Designing a nanobody against a Staphylococcus eL8/eL30/eS12/Gadd45 domain protein

The target was a Staphylococcus protein containing a ribosomal protein eL8/eL30/eS12/Gadd45 domain, and the sequence used may cover only that domain.

Target sequence: MNQQQILNFLGLAMRAGKVKTGESVILAELKKHRLKLVLIASDASDNTKNNLINKCHSYQTPYRIISHRDDLGDALGKSARVNIGITDQGFAKKLMSMIDE

Starting nanobody (VHH), 121 residues: QVQLQESGGGVVGPGGSLRLACAFSGRISSNMIMAWFRQTPGEERDFVAAIQLKDDSTSYGDFVEGRFTITRDNAKNTVNLQMNFLKPEDTADYYCAAFNRDESGKNTLYWGQGTQVTVSS

This is the structural model for those sequences.
Amino acid sequence: MNQQQILNFLGLAMRAGKVKTGESVILAELKKHRLKLVLIASDASDNTKNNLINKCHSYQTPYRIISHRDDLGDALGKSARVNIGITDQGFAKKLMSMIDE
Amino acid sequence: QVQLQESGGGVVGPGGSLRLACAFSGRISSNMIMAWFRQTPGEERDFVAAIQLKDDSTSYGDFVEGRFTITRDNAKNTVNLQMNFLKPEDTADYYCAAFNRDESGKNTLYWGQGTQVTVSS
Repeated sequence: MNQQQILNFLGLAMRAGKVKTGESVILAELKKHRLKLVLIASDASDNTKNNLINKCHSYQTPYRIISHRDDLGDALGKSARVNIGITDQGFAKKLMSMIDE
Repeated sequence: QVQLQESGGGVVGPGGSLRLACAFSGRISSNMIMAWFRQTPGEERDFVAAIQLKDDSTSYGDFVEGRFTITRDNAKNTVNLQMNFLKPEDTADYYCAAFNRDESGKNTLYWGQGTQVTVSS
């Protein structure tokens, strides 16, 4: 796994308009089954991680725990982010493949 | 600092094929991602395909469904999009793009001028 390559690709996904962030936005999109992957910062609190994982499970949405909030935010051109939703299946499949290698 | 020039657009019948090319030059990094996007009037640009320069790994938008193939020719500094089984809904302006994340972590996306693809009977 090359984390810089993963973050680069996440940045492309953001510029392609295939990324959502923000806890309330992520929950809304999960309920509508619009997210194909949720990324969770490894340095999120246990409470935050457990809540996100439970919601992903409830809505049958894959998730991965990667990186840190500052790096995830930087990849999107934004401040620190602990949760990121991917709305496109192609980007989601590629990101999971890169993370799981 | 990155220059992109698309070519290969045109008019083709349904089921036909076209091959787009994007010549790129300037400050090129092995960490760059080259990509194709498309746009119809009044809409946002849609992701078509990407290739990472580091290892030539590829990704595609959902609507592609195996019909398009992105490749790179390192000798010519070009990225090509082979488009097969074209449908009228593939009609759009196709843009080459280069995505880079610099040493400071800043993301920059460079765009070409676009090339028109029209699929009509």

The site was mostly helical, comprising target residues from Q5 to K18, D74 to G77 and D88 to M98. Numbering runs sequentially along each chain and follows no antibody scheme. All structures and effects described here were computed, and none was measured. Each step was compared with the working design, the best one up to that point.

Step 1. The I33S + N107D variant looked like a much worse binder than the starting design in the prediction. Binder I33 (CDR1) had rested against target N8, F9 and L12, and binder N107 (CDR3) had hydrogen-bonded to the backbone of target A75. The variant could not be placed reliably. Serine offers little nonpolar surface and aspartate cannot donate a side-chain hydrogen bond, so either might have been responsible.

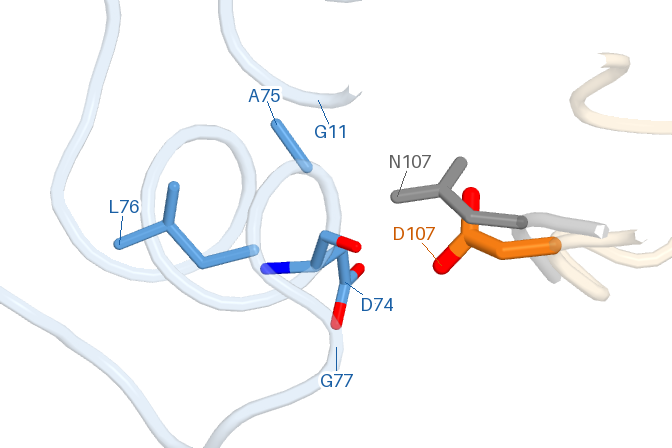
N107D, laid onto the earlier pose, with the old side chain gray, the new one orange and target residues, including D74 and A75, blue. Each close-up shows one of several predicted models, with close polar atoms joined by dashes; the description keeps to bonds found in a majority of the models.

Step 2. T58W + R101W was predicted to make the nanobody bind worse. Binder T58 (CDR2) had only grazed target K94, whereas binder R101 (CDR3) had lain against target D74 and A75 and hydrogen-bonded to the D74 backbone. The new pose was uncertain, but two bulky rings may have been hard to accommodate.

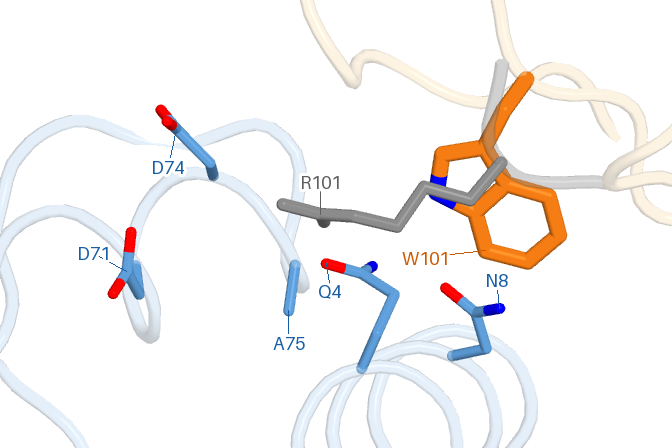
R101W with target N8, D74 and A75.

Step 3. The expected effect of F99I on affinity was strongly detrimental. Binder F99 (CDR3) had covered target N8, G11, L12 and R15, and no dependable pose emerged without it. Isoleucine is also hydrophobic, so shape probably mattered: a flat ring can lie close over a helix where a glycine leaves room.

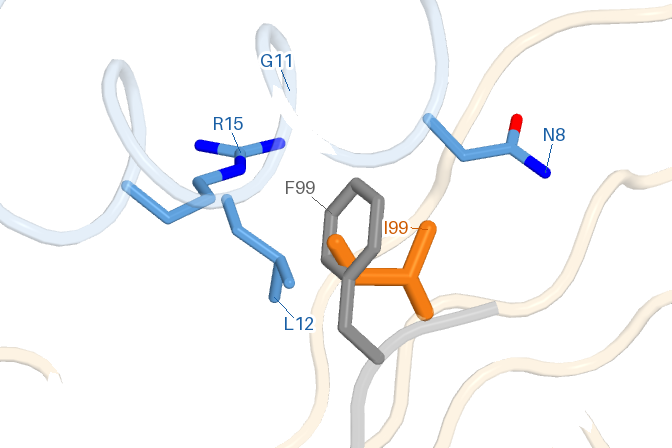
F99I with target N8, G11, L12 and R15.

Step 4. For I33S + R101V + N107V, the computed binding was far weaker, and the binding mode was unresolved. These binder positions had supplied both packing around target F9 and hydrogen bonds to the backbone of target D74 and A75. Valine side chains cannot form such bonds, though the blame could not be divided among the three substitutions.

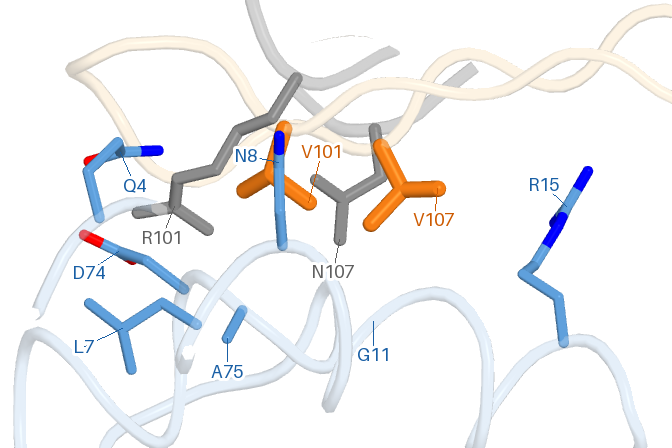
N107V and R101V, laid onto the earlier pose, with target R15, D74 and A75.

Step 5. The model suggested that N31S + I33L left affinity much lower than before, and it found no convincing pose. Binder N31 (CDR1) had scarcely reached target N8, which made the well-packed I33 the likelier suspect. Leucine has the same volume as isoleucine but branches farther from the backbone.

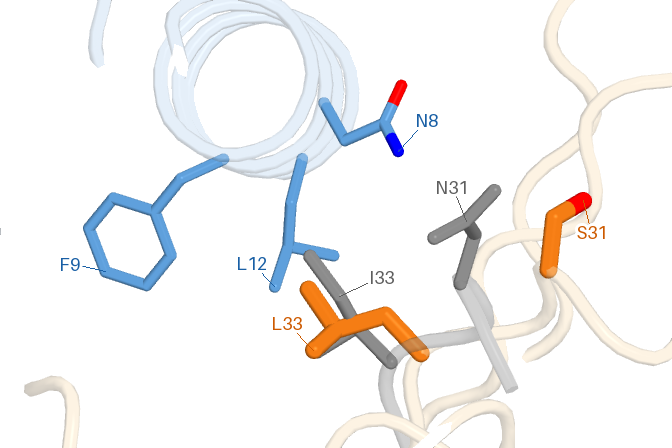
I33L and N31S with target N8, F9 and L12.

Step 6. I33N was likely a large setback for predicted binding. Its placement was unreliable, but this substitution isolated binder position 33. A polar amide was presumably a poor partner for the nonpolar target F9 and L12 that isoleucine had covered.

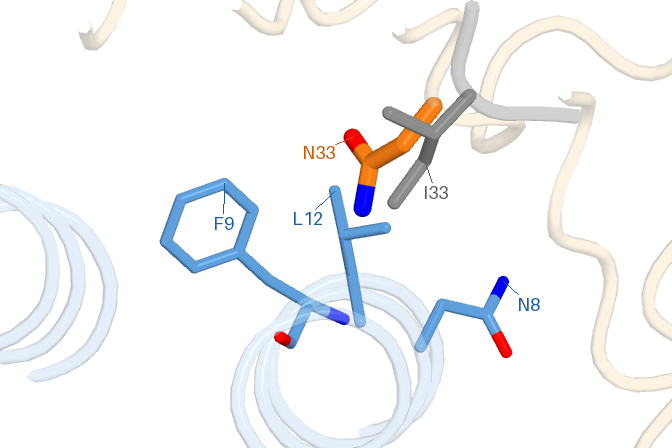
I33N with target N8, F9 and L12.

Step 7. In the model, the Q52D + L109A variant looked like a far poorer binder and had no well-defined pose. Binder Q52 (CDR2) had skimmed target Q5, F9, K94 and M98, and binder L109 (CDR3) had leaned on target R15. Adding charge beside nonpolar residues or trimming the leucine could each have been costly.

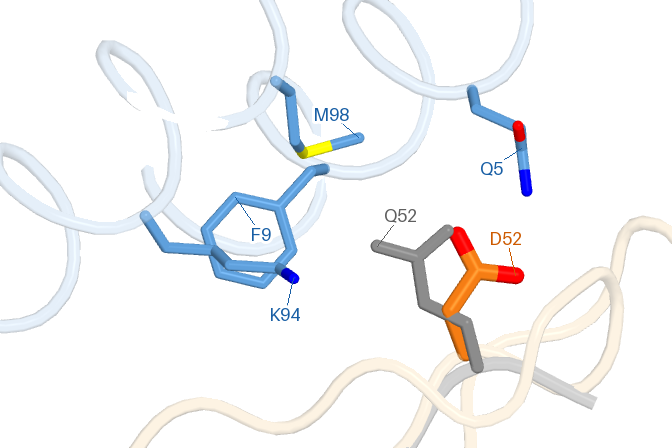
Q52D, laid onto the earlier pose, with target Q5, F9, K94 and M98.

Step 8. A50T + S59D + F99V made the nanobody bind much worse by prediction, leaving its position in doubt. In binder CDR2, A50 had been at the fringe of target L12, and S59 had sat against target F9 and K94. Losing the ring at binder position 99 echoed step 3 and might alone have sufficed.

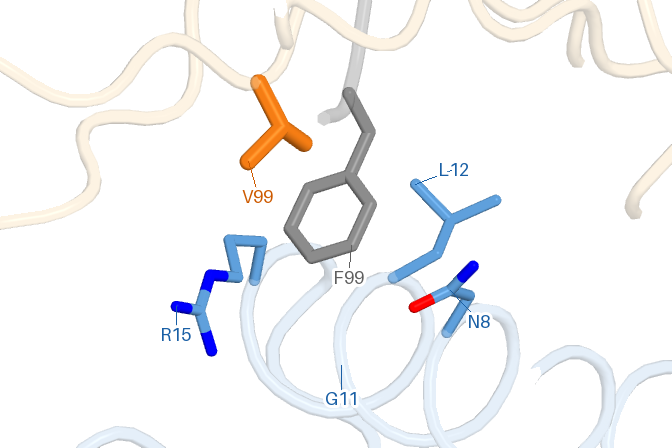
F99V with target N8, G11, L12 and R15.

Step 9. The predicted effect of N107D + L109I on affinity was severely detrimental, and no trustworthy pose was obtained. The original binder residues had engaged the backbone of target A75 and the side chain of target R15, respectively. Aspartate may have been repelled near target D74, but it was never tested alone.

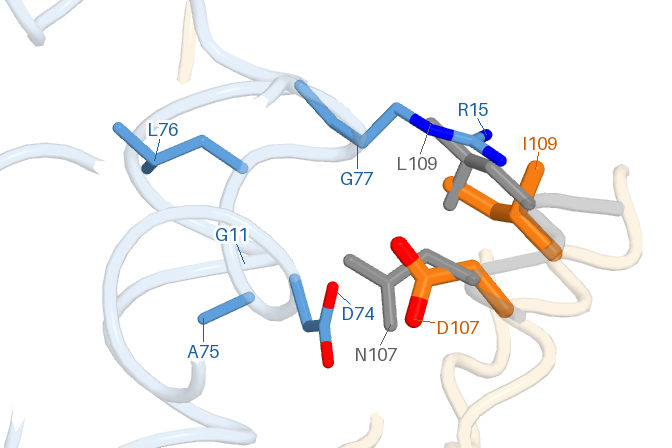
N107D and L109I with target R15, D74 and A75.

Step 10. Weaker binding was computed for I33V. Binder V33 kept the contacts with target F9 and L12 but no longer reached N8. Valine is one carbon shorter, so the position appeared to need isoleucine's length as well as its nonpolar character.

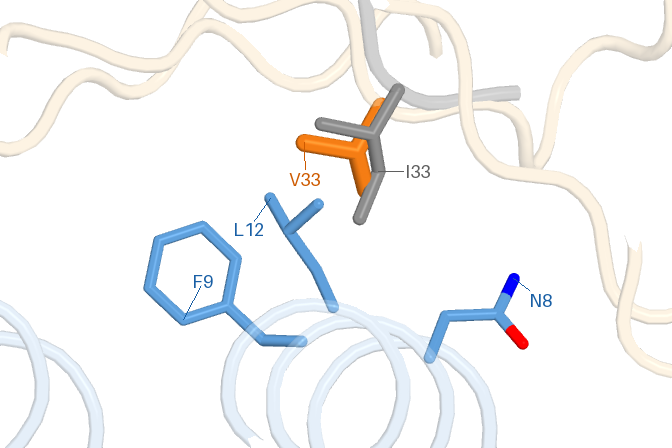
I33V with target N8, F9 and L12.

Step 11. The model suggested that N107Q left affinity far higher than before. Asparagine had bonded only to the backbone of target A75, whereas binder Q107 bonded to the backbones of both D74 and A75 and lay against target R15. The extra methylene apparently gave the amide the reach it needed. In the binder framework, E44 gained a salt bridge and R45 a backbone hydrogen bond to target K18, and F47 met target G90, although binder R101 stopped packing against target D74. This became the working design.

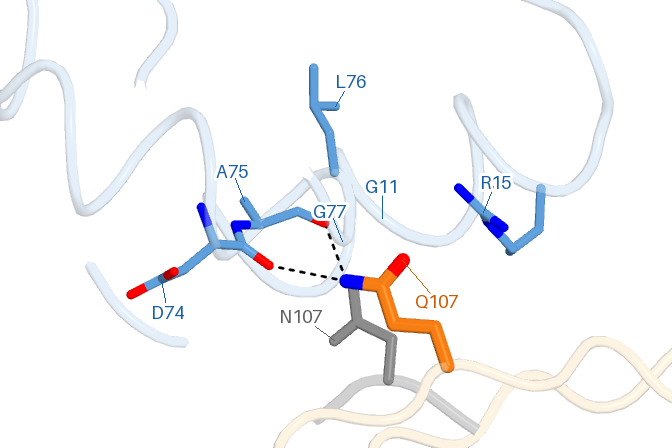
N107Q with target R15, D74 and A75.

Step 12. D55N + F99Y was likely an improvement in modelled binding. Binder N55 (CDR2) kept the hydrogen bond to target Q5, and binder Y99 covered the same target residues as phenylalanine had. Binder Q107 exchanged its bond to the target D74 backbone for one to G77. These similar contacts did not explain the gain, and both substitutions were carried forward.

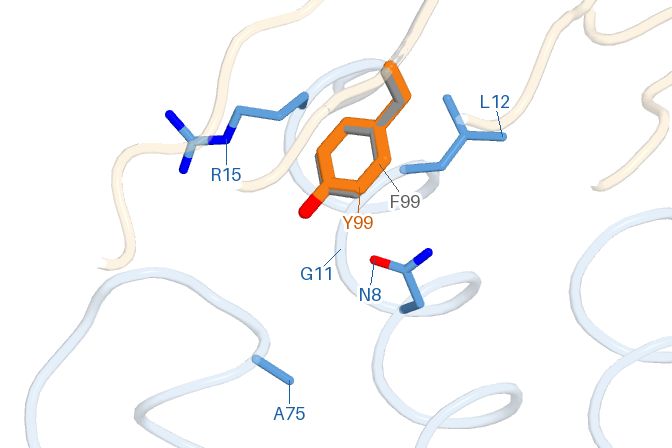
F99Y with target N8, G11, L12 and R15.

Step 13. The Y99D variant looked like a worse binder than the working design when modelled. Binder D99 formed a salt bridge with target R15 and still touched L12, but it lost N8 and G11. Hydrogen bonds from binder N31, R101 and Q107 to target N8, D74 and A75, respectively, also disappeared. A charge pair apparently could not replace the ring's broad coverage.

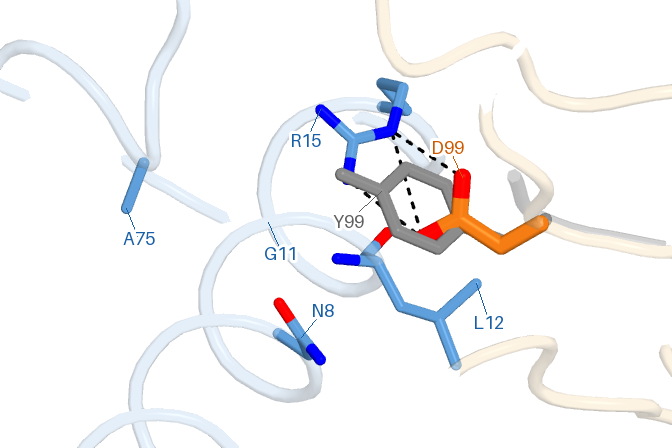
Y99D with target N8, G11, L12 and R15.

Step 14. L109F was predicted to make the nanobody bind far worse. Binder L109 by then touched target L12, R15 and A16, and phenylalanine lost A16. Binder N55 and R101 lost hydrogen bonds, while Q107 left target R15 but regained the D74 backbone. The larger ring may have pushed its neighbors out of register.

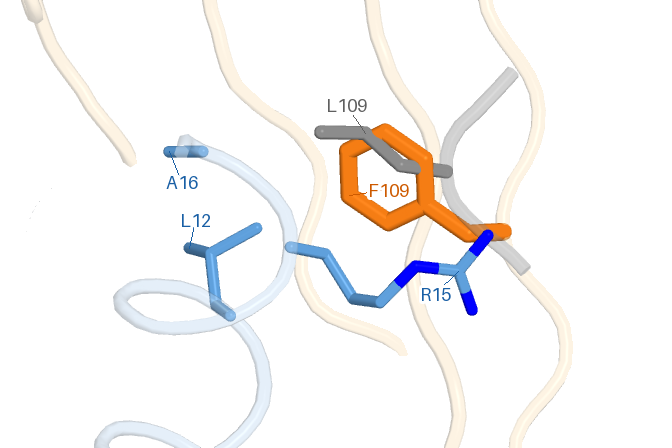
L109F with target L12, R15 and A16.

Step 15. The expected effect of Q52I + S57N + Y99F on affinity was very detrimental. Binder I52 settled against target F9 and binder F99 kept tyrosine's contacts, but binder N57 (CDR2) merely touched target K94, to which serine had hydrogen-bonded. Binder F37, R45 and F47 also lost contacts with target F91, K18 and G90, respectively. New polar contacts from binder D46 and S59 evidently did not compensate, and no single cause could be isolated.

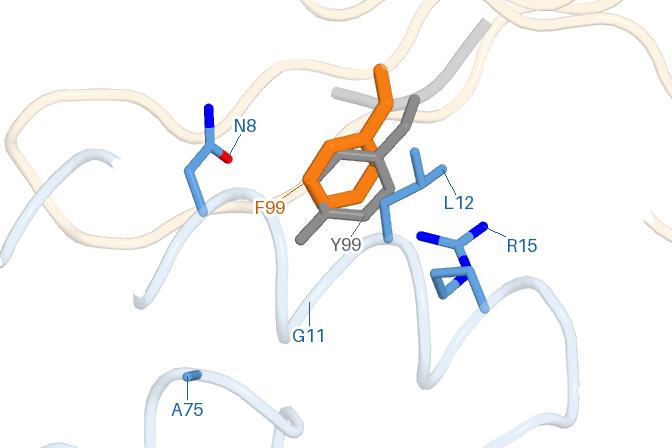
Y99F with target N8, G11, L12 and R15.

Step 16. For Q52F + K54R, the computed binding was essentially unaltered. Binder F52 packed against target Q5, F9 and M98, which glutamine had only brushed, while binder R54 (CDR2) stayed peripheral. Losses elsewhere, including binder S59 against target F9 and binder Q107 against target R15, may have offset the ring's contribution. Neither substitution was kept.

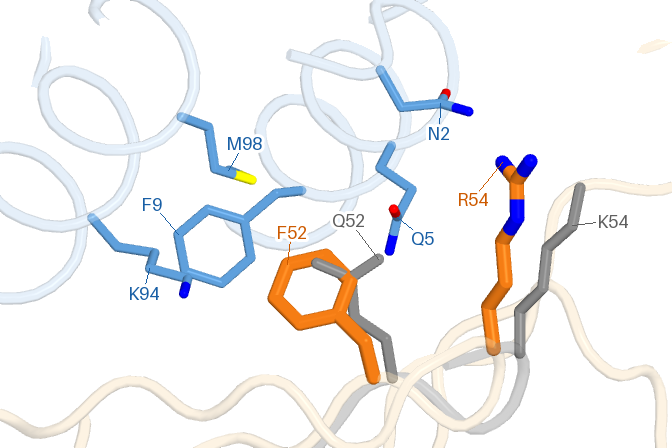
Q52F and K54R with target Q5, F9 and M98.

Step 17. The model suggested that Q52F + S57D + S59G left affinity higher than before. Binder F52 again covered target Q5, F9 and M98, and binder D57 replaced serine's hydrogen bond to target K94 with a salt bridge. Binder G59 gave up serine's packing, but binder F47 now reached target F9 and binder F37 met target L12. Step 16 hinted that F52 needed these partners, although none was tested alone. All three entered the working design.

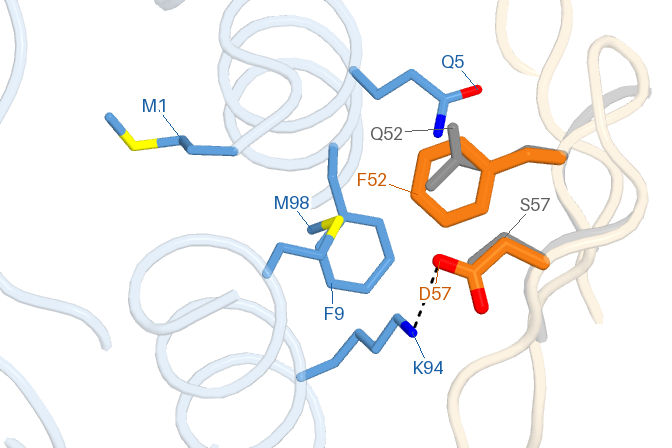
Q52F and S57D with target Q5, F9, K94 and M98.

Step 18. I33K + D57S + G59N was likely a major setback for predicted affinity, and the variant could not be positioned with confidence. It removed the charge that had paired with target K94, enlarged binder position 59 beside that lysine, and put a charge where binder I33 had met target F9 and L12. The last was a plausible cause, given steps 6 and 10.

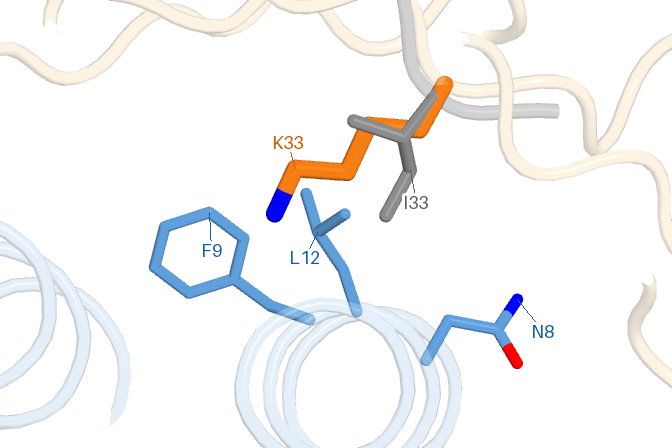
I33K, laid onto the earlier pose, with target N8, F9 and L12.

The best design was that of step 17, carrying Q52F + D55N + S57D + S59G + F99Y + N107Q. It was predicted to bind far better than the start, with a confidently modelled interface.

Final sequence: QVQLQESGGGVVGPGGSLRLACAFSGRISSNMIMAWFRQTPGEERDFVAAIFLKNDDTGYGDFVEGRFTITRDNAKNTVNLQMNFLKPEDTADYYCAAYNRDESGKQTLYWGQGTQVTVSS

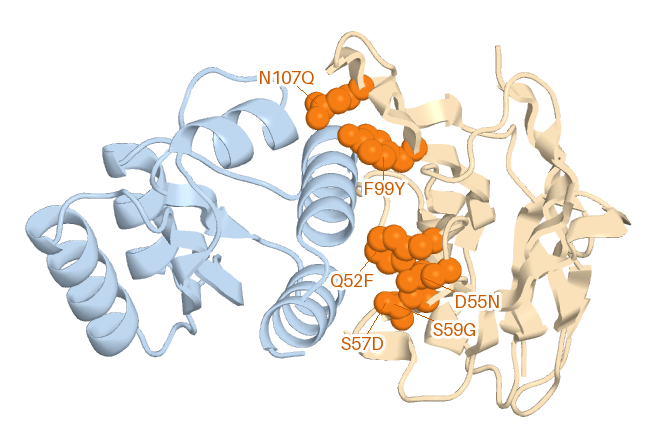
The final complex, with the target pale blue, the binder pale orange and side chains that differ from the start as orange spheres.

The predictions favored close nonpolar packing over the target helix bearing F9, L12 and R15. On the binder, this meant isoleucine at 33, an aromatic ring at 99 and leucine at 109, supported by framework F37 and F47. Around that core they favored glutamine at binder position 107, long enough to reach the backbone of target D74 and A75, with binder R101 alongside. Binder E44 and D62 paired with target K18 and K93 in the final model, and binder F52, D57 and G59 were favored as a set near target F9 and K94. The changes to avoid, by these predictions, were a shorter or polar residue at binder position 33, loss of the ring at 99 even in exchange for a salt bridge, and a bulky ring at 109.